Student: The target is a DUF2007 domain-containing protein from Actinomycetota, possibly just one domain of it. Its sequence is: MSGTGPDLTVLEVVPTEAEAELICSLLQDAGIPAMQRQTTMGGGAADGFPAGGPREILVRAEQLSRARETLERQQRGAG

The binder is a nanobody, numbered sequentially along its chain, and it starts as: QVQLVEYGGGSVQAGGYLRLSCVASGSIASPAATGWYRQAPGKERELVASIFSRGSTKYADSVKGRFTISRDNAKNTVYLQMNSLKPEDTAVYYCAAVLLRNTLTVYWGQGTQVTVSS

The two are predicted to dock like this:
């Protein structure tokens, strides 16, 4: 029923699920829907990544610029 | 160079309290988010408390009402006040900070041991 057209895009890839959890919580706190999923690139112990990683952080493509600006402002302005 | 250092761990009796500090140095003066994690032997590391740059906070159900995360920007320090401690809170506690520059990166401290005896 929603009128949104959600093309998901990868905002960032991080090494572990634990790191992804904090980042997704940050985005959600800023009002940006986010999700994580396991990447198919590499992964497994031979690549040096911990179990459960690496993870992709996904946002809607229409919100990618807002997500980047929000995170940059938090870092620049929080000073 | 970015560093996070945890302070304040130690041993207490059940029902006691401790306050942990996570002091940031280098170019990590104002992270977008800081989280406290814990890891008991043989268990996965779990996120127990988060504070975001806008000041909002989030807690795991197992610690709500007992733990409080707070921040002192002037000291580049994030605190975890742990009250009504239980033996199941025994773990190594780690702080982590999210920084965005070119890419999102999570920085970890070395950890501090908290032991709660009955």
């Amino acid at each position: 029923m929603s009128g949104t057209g959600p093309d998901l895009t990868v905002l960032e890839v991080v090494p572990t699920e634990a790191e992804a959890e904090l980042i997704c919580s940050l985005l959600q706190d800023a009002g940006i829907p986010a999700m994580q999923r396991q990447t198919t690139m590499g992964g497994g112990a031979a690549d040096g990544f911990p179990a459960g990683g690496p993870r992709e952080i996904l946002v809607r493509a229409e919100q990618l610029s807002r997500a980047r600006e929000t995170l940059e402002r938090q870092q620049r302005g929080a000073g | 160079q970015v560093q996070l250092v945890e302070y304040g761990g130690g041993s207490v009796q059940a029902g006691g309290y401790l306050r942990l500090s996570c002091v940031a140095s280098g170019s990590i003066a104002s992270p977008a988010a800081t989280g406290w994690y814990r890891q008991a032997p043989g268990k996965e590391r779990e996120l127990v408390a988060s504070i975001f740059s806008r000041g909002s906070t989030k807690y795991a159900d197992s610690v709500k009402g007992r733990f409080t995360i707070s921040r002192d920007n002037a000291k580049n320090t994030v605190y975890l006040q742990m009250n009504s401690l239980k033996p199941e809170d025994t773990a190594v506690y780690y702080c982590a900070a999210v920084l965005l520059r070119n890419t999102l990166t999570v920085y970890w401290g070395q950890g501090t041991q908290v032991t709660v005896s009955s």

Where does it sit?

Tutor: On a mostly helical site, where the target's L22, I23, L26 and L71 are bordered by polar residues such as E12, E19, D29, Q74 and Q75. All structures and binding effects here are computed, and none is measured. Each round edits the best design so far, called the template.

Student: We begin with S53G and L100Y. The binder's S53, in CDR2, rests against the target's Q74 and A78. L100, in CDR3, touches L71 and E72, and its backbone hydrogen-bonds to Q75. What happens?

Tutor: The pair is predicted to bind better and becomes the template. Y100 keeps those contacts and reaches R68, G53 only grazes A78, and the binder's S30 gains a backbone hydrogen bond to Q75. The ring may cover more helix, though either edit could be responsible.

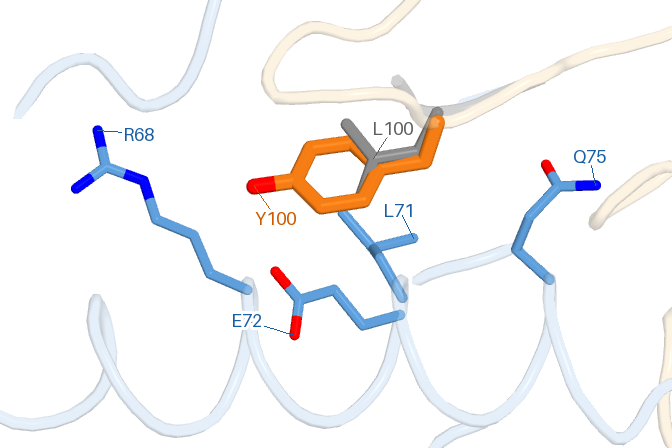
L100Y beside the target's R68, L71, E72 and Q75, with the old side chain gray, the new one orange and target residues blue. Here and below, any dashes link polar atoms that lie close in one sampled model; the text goes by what most predictions agree on, which may be fewer bonds.

Student: What about F52I with L104V? F52 in CDR2 lies across the target's S25, L26 and D29. L104 in CDR3 meets E12, I23 and L71, with a backbone hydrogen bond to E12.

Tutor: That design is predicted to bind far worse. I52 retains only L26, and V104 loses L71. Both side chains shrink, probably leaving hydrophobic surface poorly covered.

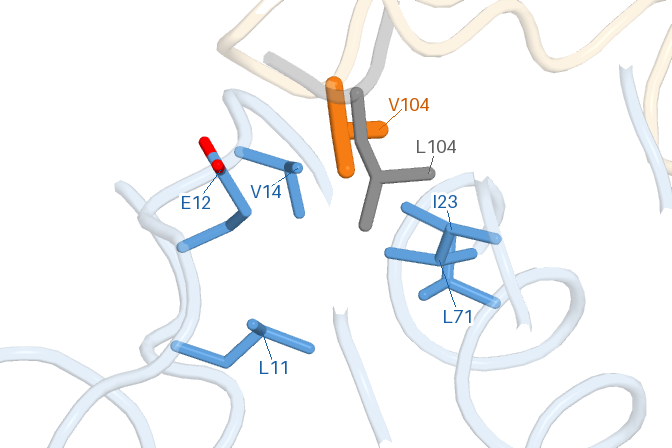
L104V with the target's L11, E12, V14, I23 and L71.

Student: And R54H? This CDR2 arginine forms a salt bridge with the target's D29 and hydrogen-bonds to its backbone.

Tutor: Predicted binding is about the same, so the template stays. H54 turns to Q74, packing there and making a backbone hydrogen bond, while neighboring contacts rearrange. The salt bridge seems replaceable.

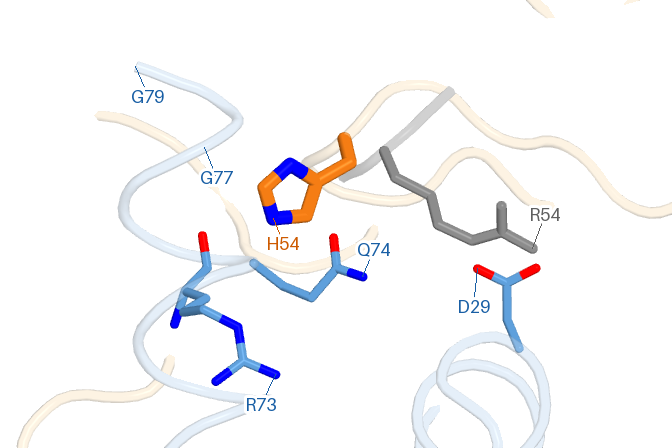
R54H among the target's D29, R73, Q74, G77 and G79.

Student: Next are L99I and L104F in CDR3. L99 only brushes the target's Q75, and L104 still meets E12, I23 and L71.

Tutor: Together they are predicted to bind better, and both are carried forward. I99 settles against Q75, while F104 keeps the leucine's contacts and adds L11. The ring plausibly fills the space between strand and helices more fully, but its share cannot be separated from that of I99.

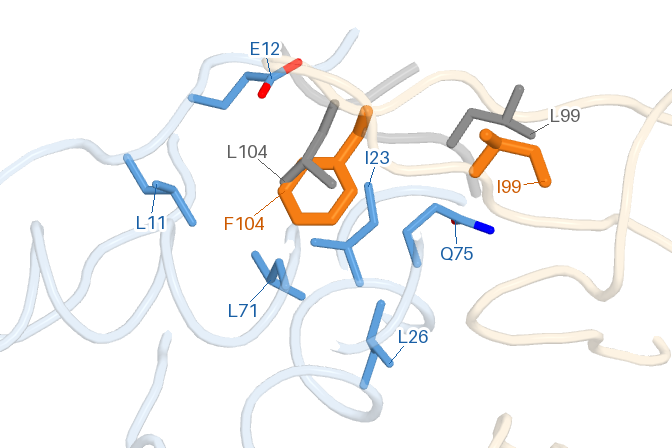
L104F and L99I with the target's L11, E12, I23, L26, L71 and Q75.

Student: How do A33E and F52A fare? A33 in CDR1 sits on the target's L22 and L26, and F52 covers S25, L26 and D29.

Tutor: The variant is predicted to bind far worse, with no reliable placement on the target. Putting a charge against leucines and removing a ring could each be costly.

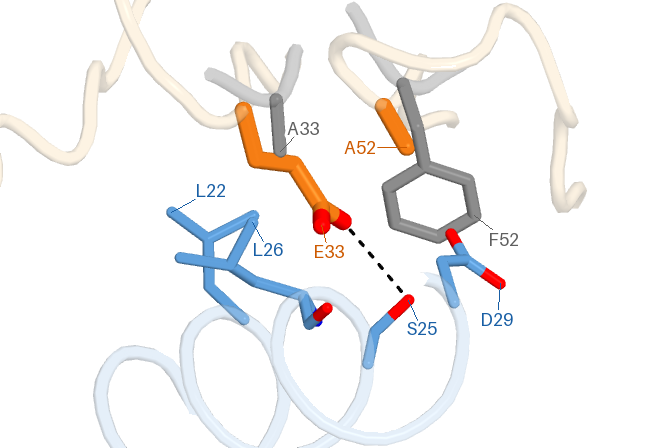
A33E and F52A with the target's L22, S25, L26 and D29.

Student: Suppose F52W comes alone, enlarging the ring on S25, L26 and D29?

Tutor: It is predicted to bind far worse. W52 hydrogen-bonds to D29 and touches L26, L71 and Q74, but leaves S25. The binder's A32, A33 and I99 lose their respective contacts with L26, L22 and Q75. The bulkier ring appears to disturb the surrounding fit.

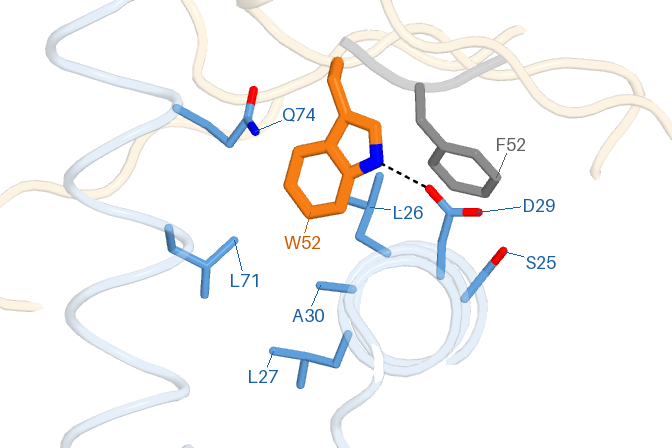
F52W with the target's S25, L26, L27, D29, A30, L71 and Q74.

Student: Then R54L and Y100H? R54 pairs with the target's D29, while Y100 lies on L71 and E72 and bonds to Q75 through its backbone.

Tutor: This pair is predicted to bind far worse. L54 trades D29 for Q74, H100 loses E72, and the binder's S30 and I99 lose their Q75 contacts. Since R54H gives up the salt bridge harmlessly, poorer packing around position 100 is a possible cause, though leucine may also suit position 54 badly.

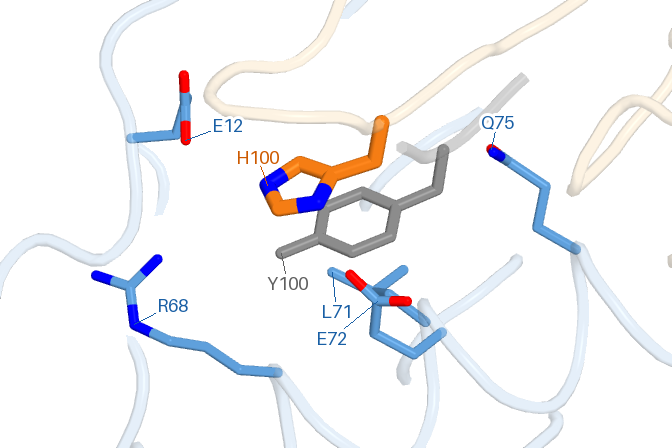
Y100H with the target's E12, R68, L71, E72 and Q75.

Student: What of T34Y with S56D? T34 in CDR1 hardly reaches the target's L22, and S56 in CDR2 hydrogen-bonds to D29.

Tutor: They are predicted to bind worse. Y34 still only grazes L22, while D56 replaces the hydrogen bond with a negative charge beside D29. Repulsion may contribute.

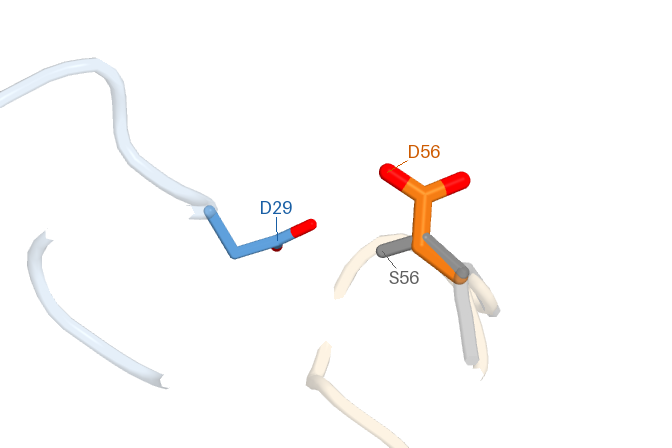
S56D next to the target's D29.

Student: Now F52A comes with N102G. F52 spans the target's S25, L26 and D29, and N102 in CDR3 skims E72.

Tutor: The result is predicted to bind far worse. A52 touches L26 and D29 but loses S25, even as the binder's V98 and F104 pick up L26. G102 still skims E72. The missing ring is the likelier cause, although glycine could loosen CDR3.

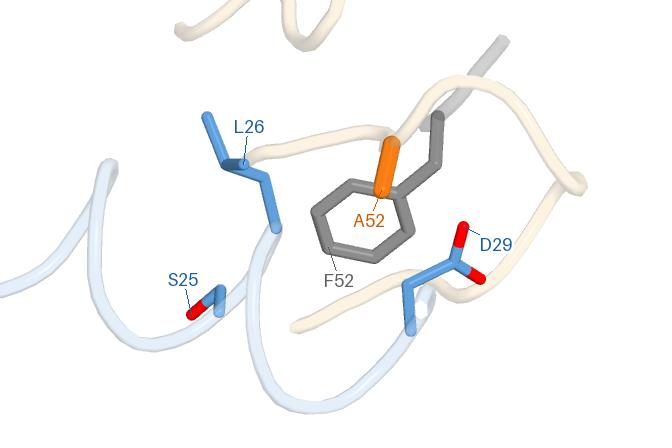
F52A with the target's S25, L26 and D29.

Student: And T34I with F104N? T34 has its faint contact with the target's L22, while F104 lies against L11, E12, I23 and L71.

Tutor: This design is predicted to bind far worse, and its position on the target is uncertain. A small polar amide seems a poor match for that largely hydrophobic patch, but I34 may contribute too.

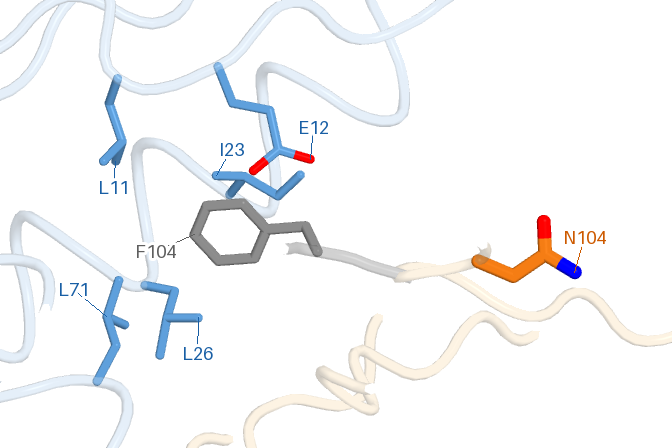
F104N, laid onto the template's pose, with the target's L11, E12, I23, L26 and L71.

Student: How about P31E and S56R? P31 in CDR1 brushes the target's Q75, and S56 has its hydrogen bond to D29.

Tutor: Together they are predicted to bind far worse. R56 does form a salt bridge with D29, and E31 still brushes Q75, but the binder's L47 leaves L22 and I99 leaves Q75. Arginine's bulk or the loss of proline's stiffness may outweigh the charge pairing.

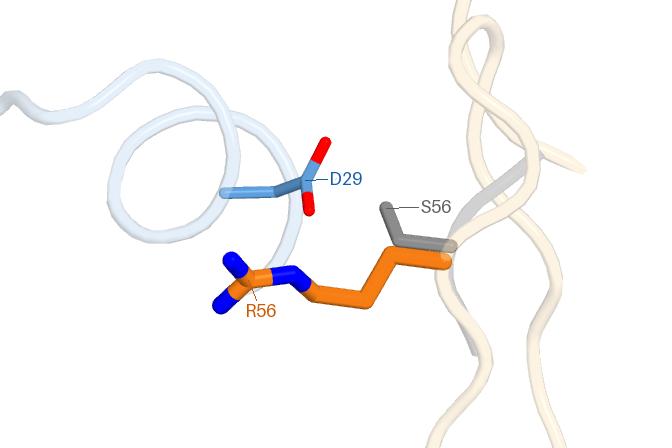
S56R beside the target's D29.

Student: Take A33G with S56A. A33 rests on the target's L22 and L26, and S56 bonds to D29.

Tutor: That variant is predicted to bind far worse. G33 loses L22 and scarcely meets L26, while A56 has no hydroxyl to offer D29. A methyl and a hydroxyl are small groups, but either could matter in a close fit.

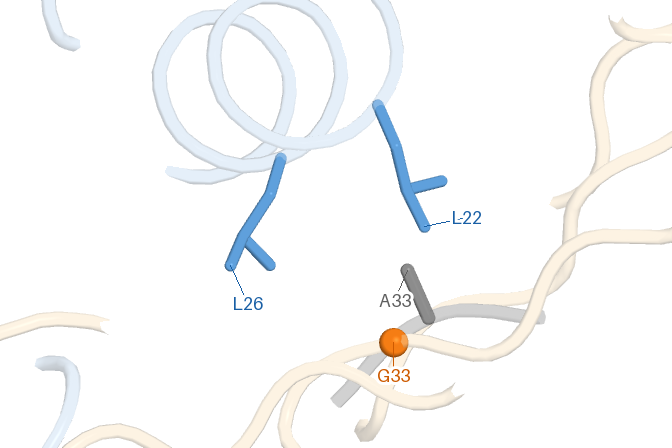
A33G with the target's L22 and L26.

Student: What does K58G do? This CDR2 lysine lightly touches the target's S25 and Q28.

Tutor: Binding is predicted to be essentially unchanged, and the template stands. G58 makes no lasting contact, which suggests the lysine adds little.

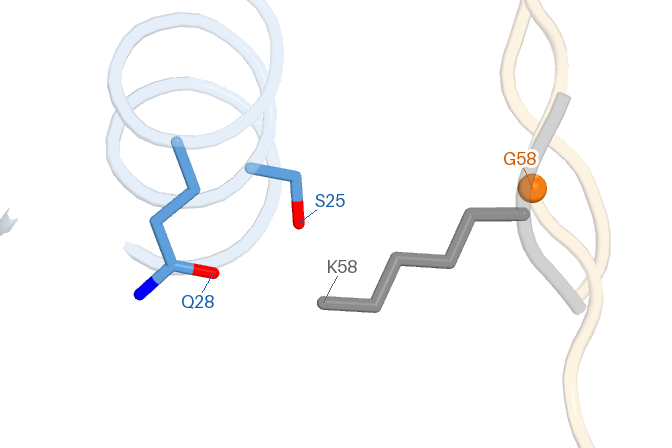
K58G with the target's S25 and Q28.

Student: And G35D? This CDR1 glycine only just reaches the target's L22.

Tutor: It is predicted to bind far worse, with no dependable pose. There may be no room for a side chain here, particularly a charged one facing leucine. Light contact need not mean free space.

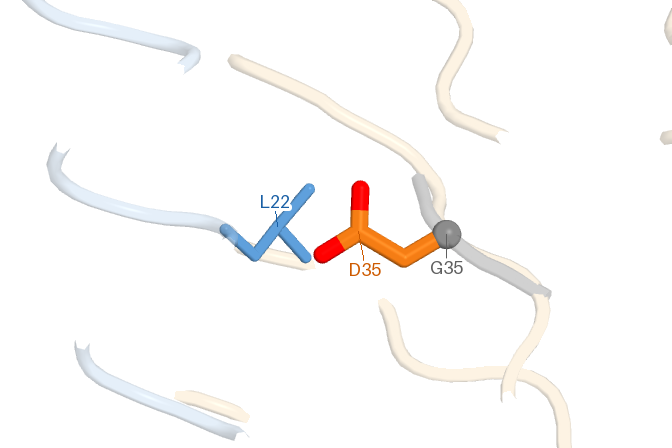
G35D, laid onto the template's pose, near the target's L22.

Student: What about A32I, in CDR1, where alanine touches the target's L26?

Tutor: This edit is predicted to bind better and joins the template. I32 keeps L26 and extends to Q74 and Q75, apparently bridging the helices. The binder's S30 also gains a hydrogen bond to the backbone of A78, and W108 gains contact with A18. The improvement comes despite V98 leaving I23 and the binder's E44 nearing the like-charged E17.

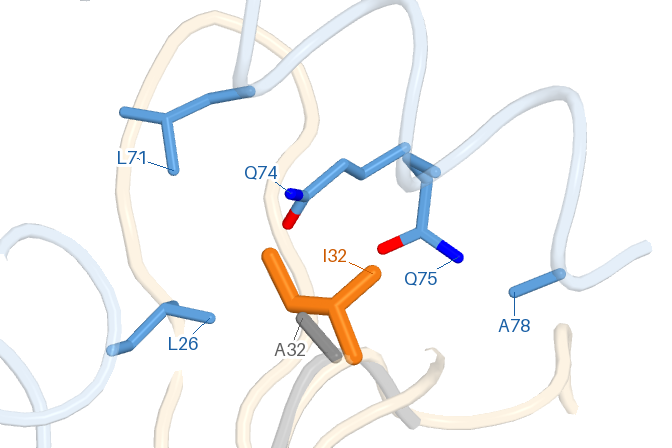
A32I with the target's L26, L71, Q74, Q75 and A78.

Student: And A29L? This CDR1 alanine grazes the target's Q75.

Tutor: The predicted binding hardly changes, so A29 stays. L29 finds no steady partner, presumably because it lies at the rim.

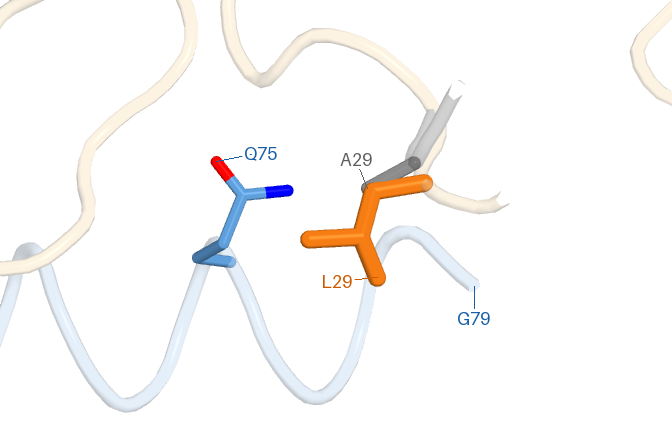
A29L near the target's Q75 and G79.

Student: How does T103L fare? T103 in CDR3 hydrogen-bonds to the target's E12.

Tutor: It is predicted to bind about as well as the template, which is kept. L103 leans on E12 instead, perhaps making up for the lost bond.

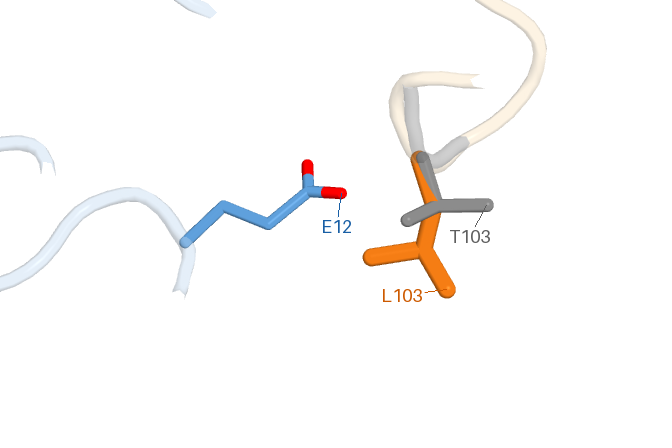
T103L beside the target's E12.

Student: Which design is best overall?

Tutor: The one carrying A32I, S53G, L99I, L100Y and L104F. It is predicted to bind far better than the start, and its modelled interface is confident. Its sequence is: QVQLVEYGGGSVQAGGYLRLSCVASGSIASPIATGWYRQAPGKERELVASIFGRGSTKYADSVKGRFTISRDNAKNTVYLQMNSLKPEDTAVYYCAAVIYRNTFTVYWGQGTQVTVSS

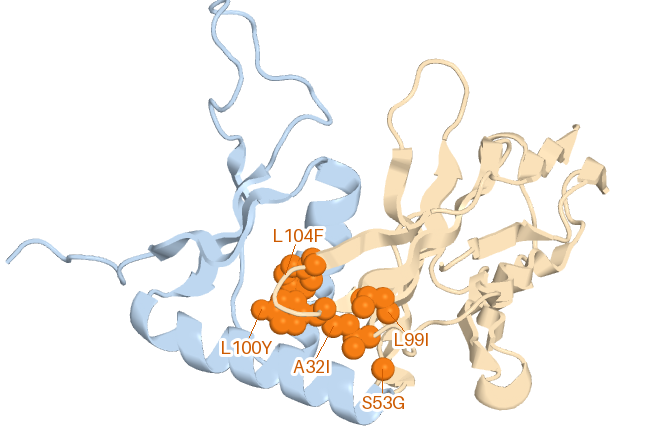
The whole final complex, with the target pale blue, the binder pale orange and side chains that differ from the start as orange spheres.

Student: So what does this target want from a binder?

Tutor: The predictions favor well-fitted hydrophobic side chains across its helices. On the binder, that means isoleucine at 32 spanning the target's L26, Q74 and Q75, and phenylalanine at 52 over S25, L26 and D29. They also favor F104 against L11, I23 and L71, Y100 on L71 and E72, and I99 on Q75, though these arrive in paired edits. Backbone hydrogen bonds to the target's E12 and Q75 accompany this packing, as do the unedited framework residues Y37, L47 and W108 around A18 to L22.

Small residues look best at binder positions 33 and 35, as does serine at 56 for bonding to D29, although only position 35 is edited alone. Positions 29, 54, 58 and 103 each tolerate a substitution. The predictions argue against charges facing L22 and L26, an acid beside D29, a smaller or polar residue at 104, and either shrinking or enlarging F52.